# Side-chain replacements in a minibinder against RsmD

The target is 16S rRNA (guanine(966)-N(2))-methyltransferase RsmD from Actinomycetota.

Target sequence: MTRIIGGIAGSIKLASPAKVTRPTSDRIREAIFNRLEARTELDEITVLDLYAGTGALGLEAVSRGAAKCILVEKDSKAAVICIKNAQQVLAALEKAKLEPDVQVANKSVASFLASTNQSFDLVFIDPPYEVENQEITENLTQLIPHLAEFATVMVERSSRSGDFQIPAGLSLDSQKTYGDTEIFWLSAD

Starting binder sequence: MIKSLKEFIEDAIAAKEKADREGKPALLIPDLGDGGTVTVRIDISLDDLREALAEIEEEINAQQ

A model of the two together, with the target as the first chain:
Amino acid sequence: MTRIIGGIAGSIKLASPAKVTRPTSDRIREAIFNRLEARTELDEITVLDLYAGTGALGLEAVSRGAAKCILVEKDSKAAVICIKNAQQVLAALEKAKLEPDVQVANKSVASFLASTNQSFDLVFIDPPYEVENQEITENLTQLIPHLAEFATVMVERSSRSGDFQIPAGLSLDSQKTYGDTEIFWLSAD
Amino acid sequence: MIKSLKEFIEDAIAAKEKADREGKPALLIPDLGDGGTVTVRIDISLDDLREALAEIEEEINAQQ
């Protein structure tokens, strides 16, 4: 069961696909956002959630004050589930008189990054396990021109995925391991 | 419930068909029951919405 943990939409349960999905656990997502809130202000930021799945990471940021979020999901069924989840979160925020700008884009990550003109303060990259490390490095390379000043990039990988290369323009701030999950915290140079 | 997701997709398809006829971006504005409206901007084609519906219907049939 996946749910929003904190913020105005806290406790809202998110719909999940019936097929094989390994979502970030509530505990890991809480650790991610505890770190984010200790180091940056989430209010008024623009968030990008690449490989959004249910949208749990991007929608958590929205619940905690992000002004804008784009959720990118290649699979059409998962994108519709993501839209349904976004509507539930936005309904809670509307009751608190907040109207963040949330978009769901049914595109590949590469296609979205090739076409966007927006700048992002916080980027989540949580791909399915079968995505190759080379694709992650290519995503990061494409992302760099779209990073705002002081942007944070988080990459989530399985510990079994091996190492991906960090392109010039990004620096690794820290790496944390939670069981079989590794979290890489990157910042723009 | 899967029926709930199927109904949601059917509503999204109807909204996209209307938007395409009117030459406007597609918007999902759910009925919240309290007169409120919620807008999620979507970038999904009608063909992709129909593909998602077909997949959900197959899952419903497989579970029965």

All structures and binding outcomes described here are computed predictions, and none has been measured.

1. Predicted affinity for the target improves after D48S. In the binder's second helix, Asp48 only grazes the target's Ser76 and Asn106, whereas serine hydrogen-bonds to both. A small, neutral side chain may suit this spot because a carboxylate is costly to strip of water when no charged partner awaits it. The variant becomes the reference, the best design so far and the basis for the next replacement.

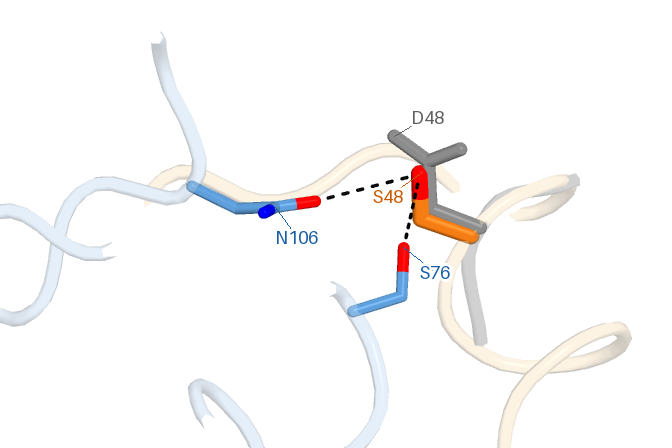
D48S beside target Ser76 and Asn106, with the old side chain in gray, the new one in orange and target residues in blue. In every panel, a dashed line is a polar contact in that particular model; some don't hold up in repeat predictions, and the text doesn't count them.

2. The variant combining R41N and I44Y is classed as sharply lowering predicted affinity. In the reference, Arg41 on the second strand forms a salt bridge with target Asp101 and a hydrogen bond with Gln103, while Ile44 in the following loop rests against target Asn106. The variant cannot be placed reliably on the target, so its contacts are unknown, and this round does not separate the two replacements.

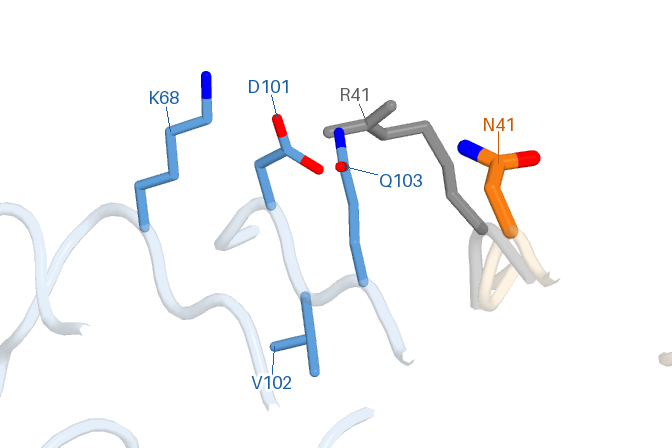
R41N with target Lys68, Asp101, Val102 and Gln103.

3. The binder carrying R41K matches the reference in modelled binding. Lysine keeps the salt bridge to target Asp101 and the backbone hydrogen bonds to Val102 and Val104. It gives up the hydrogen bond to target Gln103, but also avoids arginine's close approach to the like-charged Lys68. These changes may offset each other or simply matter little, and Arg41 stays.

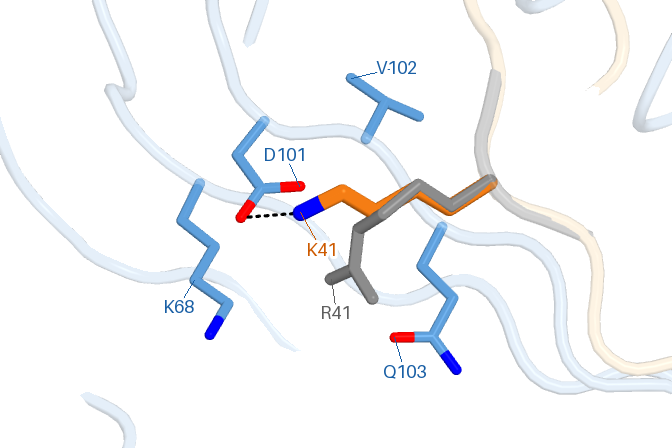
R41K with target Lys68, Asp101, Val102 and Gln103.

4. The D34E variant's engagement with the target is expected to remain steady. Asp34, in a binder loop, makes only glancing contact with target Lys95, and the longer glutamate finds no lasting partner. Extra reach evidently yields no useful charge pair, and the replacement is not kept.

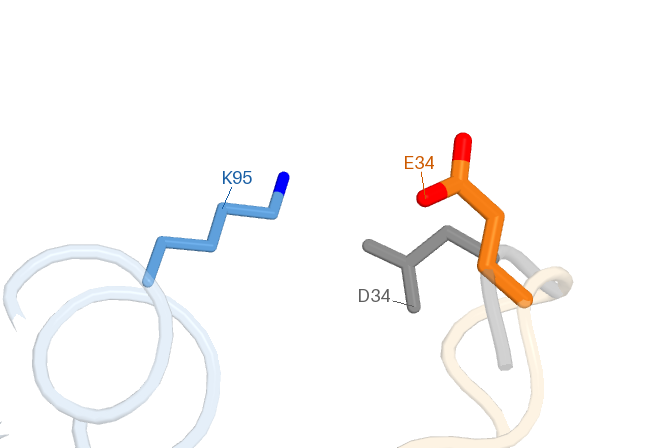
D34E near target Lys95.

5. With E51F in place, the binder is predicted to bind about as well as the reference. Glutamate and phenylalanine at this second-helix position both merely brush target Ser76, so the ring appears to have little surface to bury against. Nearby, binder Ala52 gains contact with target Ser76, while binder Glu55 loses its packing against target Lys77. Glu51 is retained.

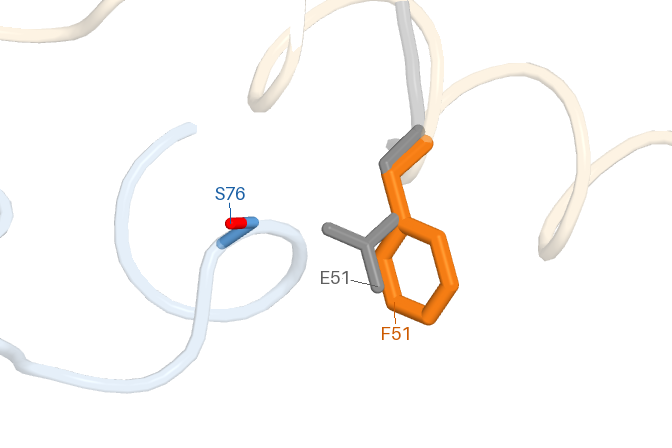
E51F near target Ser76.

6. Computed affinity falls steeply after I44D. The binder's Ile44 lies against target Asn106, but with aspartate there, no dependable bound arrangement emerges. A plausible reading is that this loop position needs nonpolar packing and tolerates a partly buried charge poorly. The reference stands.

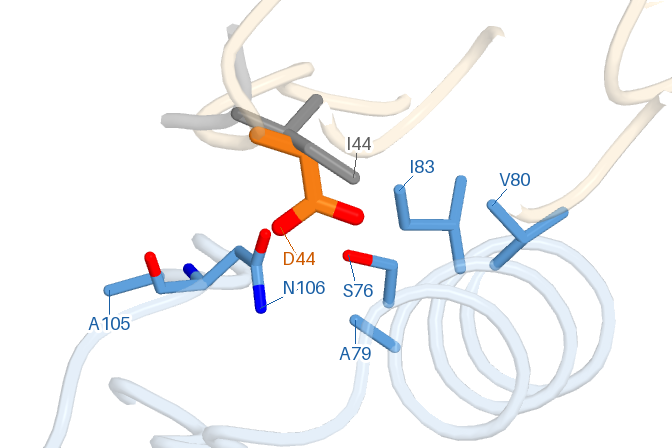
I44D laid onto the earlier design's pose, with target Ser76, Ala79, Val80, Ile83, Ala105 and Asn106.

7. The variant with D43T and A52T is predicted to be affinity-lowering. Asp43, on the binder's second strand, pairs its backbone with target Val104 and Asn106 and forms a salt bridge with Lys107. Ala52, in the second helix, sits against target Lys77. The variant's position on the target is uncertain. Loss of the charge pair or crowding by a branched residue at 52 could be responsible, and neither replacement is carried forward.

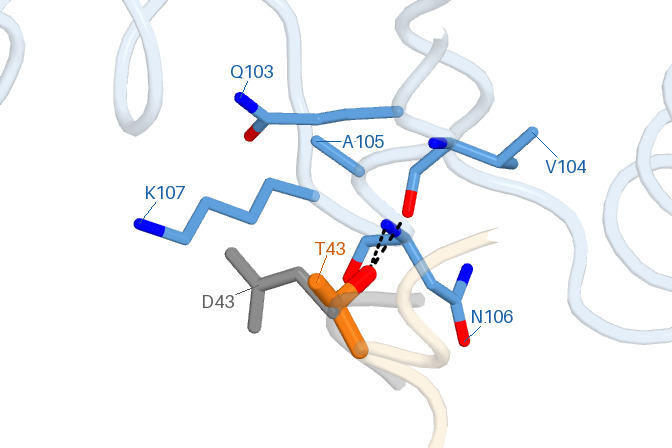
D43T with target Gln103, Val104, Ala105, Asn106 and Lys107.

8. Carrying R41Q, the binder performs on a par with the reference in predicted binding. Glutamine loses the salt bridge to target Asp101, along with the repulsion from Lys68, yet keeps the backbone bonds to Val102 and Val104 and the packing on Gln103. Elsewhere, binder Ile29 gains a backbone hydrogen bond to target Gln87, and binder Ala52 meets target Ser76. Strand pairing seems to matter more than charge at position 41, which remains arginine.

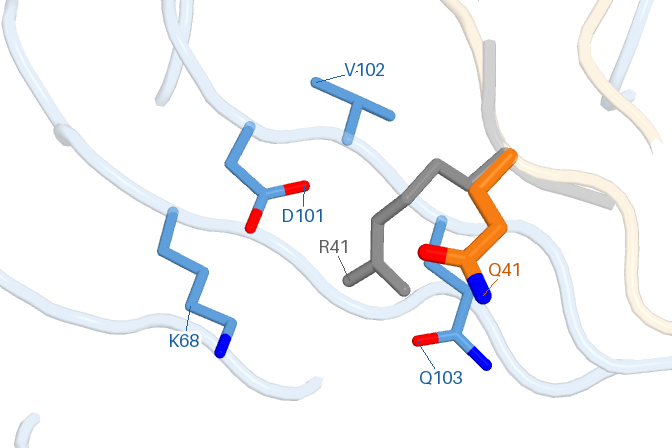
R41Q with target Lys68, Asp101, Val102 and Gln103.

9. The I44W variant's modelled engagement with the target fades drastically. Isoleucine's contact with target Asn106 gives way to a complex too uncertain to interpret. Since tryptophan is also largely nonpolar, size and shape probably count here as well as polarity, which would also fit the result with tyrosine in round 2. The binder keeps Ile44.

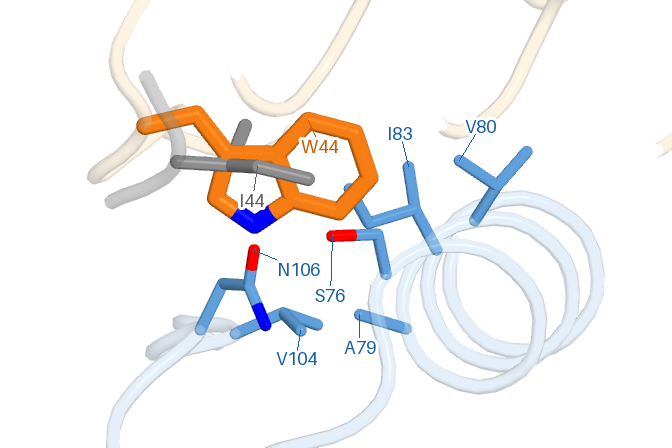
I44W with target Ser76, Ala79, Val80, Ile83, Val104 and Asn106.

10. With I42L and S48A in place, the binder is predicted to bind better. Leu42, on the second strand, packs against target Ile83 as isoleucine does, while Ala48 gives up the hydrogen bonds to target Ser76 and Asn106. Binder Lys3 also loses its backbone bond to target Lys84, and binder Leu32 its contact with target Ala91. These contacts do not explain the gain, although leucine's different branching may fit more comfortably. Both replacements enter the reference.

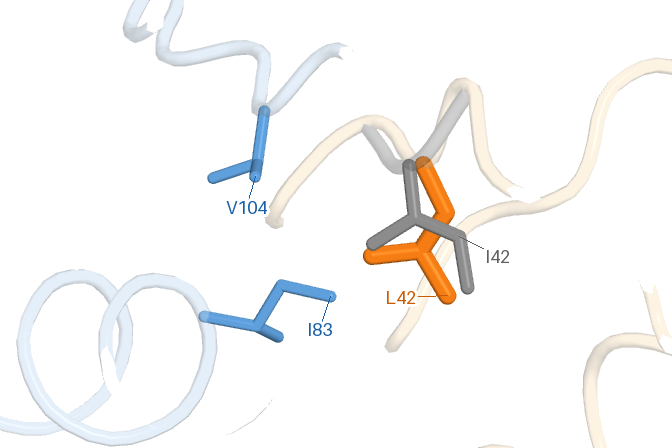
I42L with target Ile83 and Val104.

11. Predicted affinity rises after F8V. Phe8, in the binder's first helix, spreads across Val80, Ile83, Lys84 and Gln87 of the target helix, whereas valine touches only Ile83 and Lys84. In exchange, binder Lys3 regains its backbone bond to target Lys84, and binder Leu5 reaches target Val80. The smaller side chain may let the two helices settle together more easily. Val8 is carried forward.

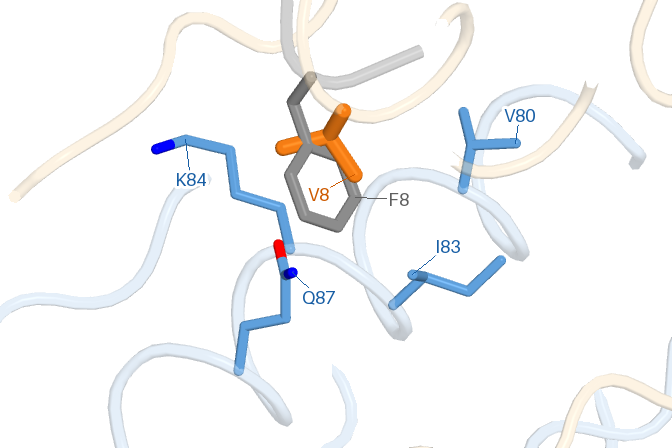
F8V with target Val80, Ile83, Lys84 and Gln87.

12. Variant A48S is classed as preserving computed affinity. Serine restores the hydrogen bonds to target Ser76 and Asn106, which alanine scarcely reaches, without any clear benefit. This suggests that round 1 owes more to removing aspartate than to adding bonds, and that the gain in round 10 comes mainly from the binder's Leu42. Ala48 stays in the reference.

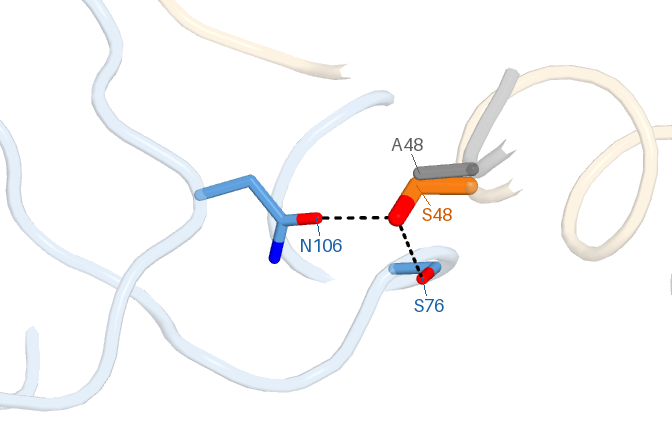
A48S beside target Ser76 and Asn106.

13. The binder carrying L5M and V40Y falls far short of the reference in predicted binding. Met5, in the first helix, keeps leucine's contacts with target Val80, Ile81 and Lys84. On the second strand, Val40 lies against target Ala86 and Gln87, while tyrosine extends to Ile83, Gln87, Leu90 and Val102. Binder Leu32 gains contact with target Ala91, but binder Leu28 and Ile56 part from target Gln87 and Lys77, respectively. The bulky ring may wedge the surfaces apart, though methionine's share is untested. Both replacements are dropped.

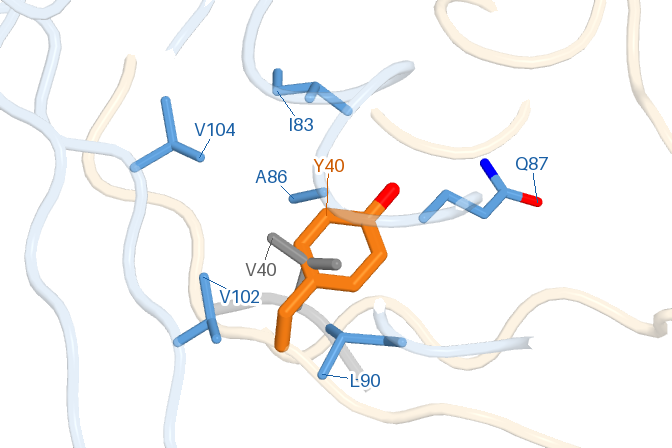
V40Y with target Ile83, Ala86, Gln87, Leu90, Val102 and Val104.

14. The V38T variant's engagement is predicted to hold steady. Val38, on the binder's second strand, contacts target Leu90 and Ala91. The similarly shaped threonine keeps Leu90, loses Ala91 and hydrogen-bonds to target Glu94. The polar gain seems only to balance the lost packing, and valine remains.

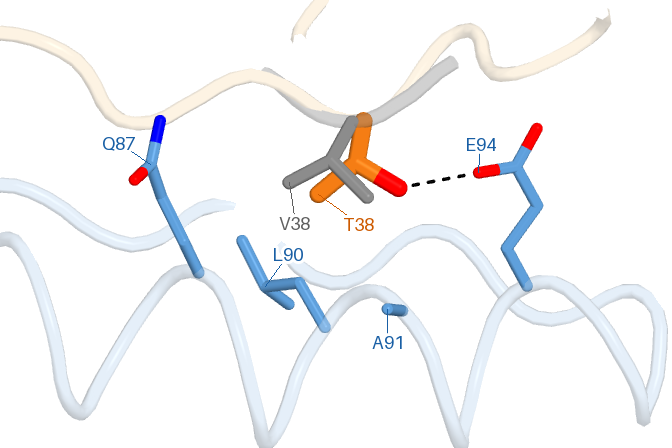
V38T with target Gln87, Leu90, Ala91 and Glu94.

15. With P30T in place, the binder is expected to bind far better. Pro30, on the first strand, hardly reaches target Gln87, whereas threonine hydrogen-bonds to it. Binder Leu32 regains target Ala91, while binder Leu28 loses its packing on target Gln87. The new bond may contribute, as may relief of proline's backbone constraint, since threonine is well suited to strands. This variant becomes the reference.

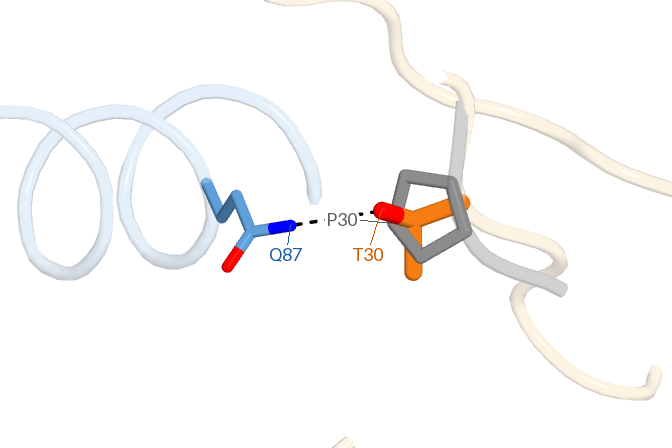
P30T beside target Gln87.

16. Modelled affinity is greatly reduced after V8Y and A48D. Tyr8 contacts target Lys84 and Gln87 but loses valine's hold on Ile83, and Asp48, like alanine, only skims target Ser76 and Asn106. Binder Lys3 and Leu5 lose their contacts with target Lys84, as does binder Ala52 with target Val80. Bulk at 8 and charge at 48 both echo less favored earlier designs, so either could contribute. Neither is kept.

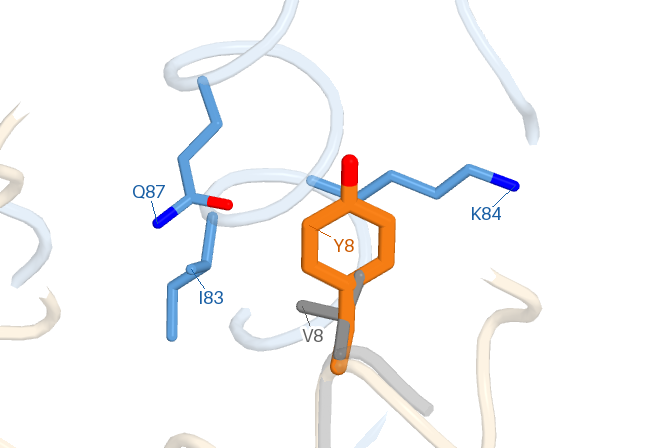
V8Y with target Ile83, Lys84 and Gln87.

17. The variant pairing R41F with D43N is predicted to be strongly affinity-lowering. It removes the charges behind both of the second strand's salt bridges, to target Asp101 and Lys107, and no trustworthy complex results. Because binder position 41 tolerates neutral glutamine, suspicion falls on the loss of Asp43, but the aromatic ring or the combination could also be responsible. The reference is unchanged.

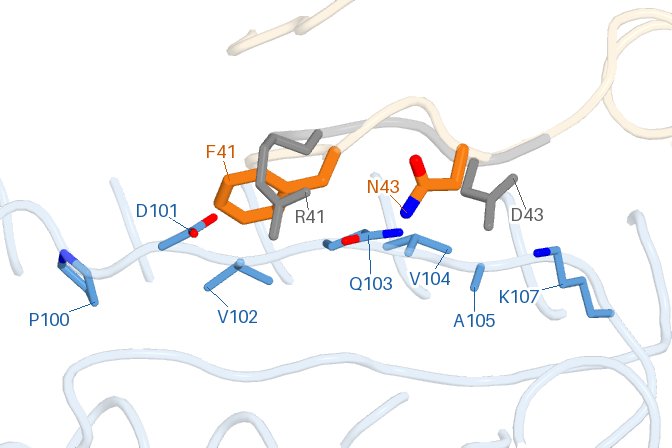
R41F and D43N laid onto the earlier design's pose, with target residues including Asp101, Gln103, Val104 and Lys107.

The best design overall is that of round 15, which carries F8V, P30T, I42L and D48A relative to the start and ranks far above it, with a confidently predicted interface.

Final binder sequence: MIKSLKEVIEDAIAAKEKADREGKPALLITDLGDGGTVTVRLDISLDALREALAEIEEEINAQQ

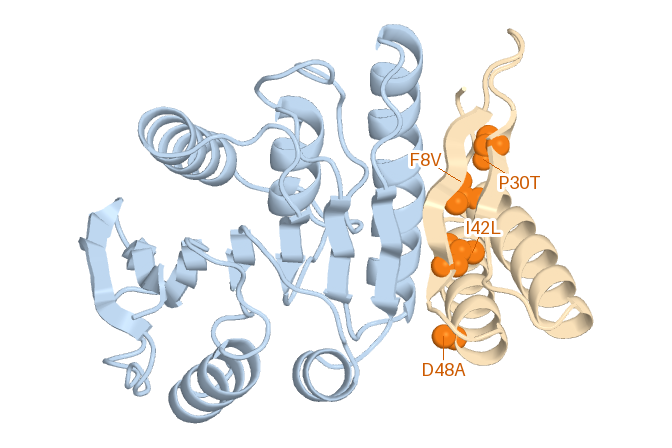
The final complex, with the target in pale blue, the binder in pale orange and side chains that differ from the start as orange spheres.

The predictions favor a binder that pairs a strand with target residues Val102 to Asn106 and covers the neighboring helix with modestly sized side chains. Binder positions 41 and 43 supply the backbone pairing. Position 41 accepts arginine, lysine or glutamine, while aspartate is the safest choice at 43, opposite target Lys107, although it is never replaced alone.

Against the target helix, the favored binder has valine at 8 and, probably, leucine at 42 on target Ile83, supported by its own Leu5 and Val40. Threonine at 30 offers a hydrogen bond to target Gln87. Binder position 44 favors isoleucine, and 48 a small neutral residue, either alanine or serine. Positions 34, 38 and 51 are indifferent to the replacements tried.

The predictions disfavor aspartate or a large aromatic residue at 44, proline at 30, aspartate at 48, and aromatic bulk at 8 and possibly 40. On this surface, fit appears to count for more than added contacts.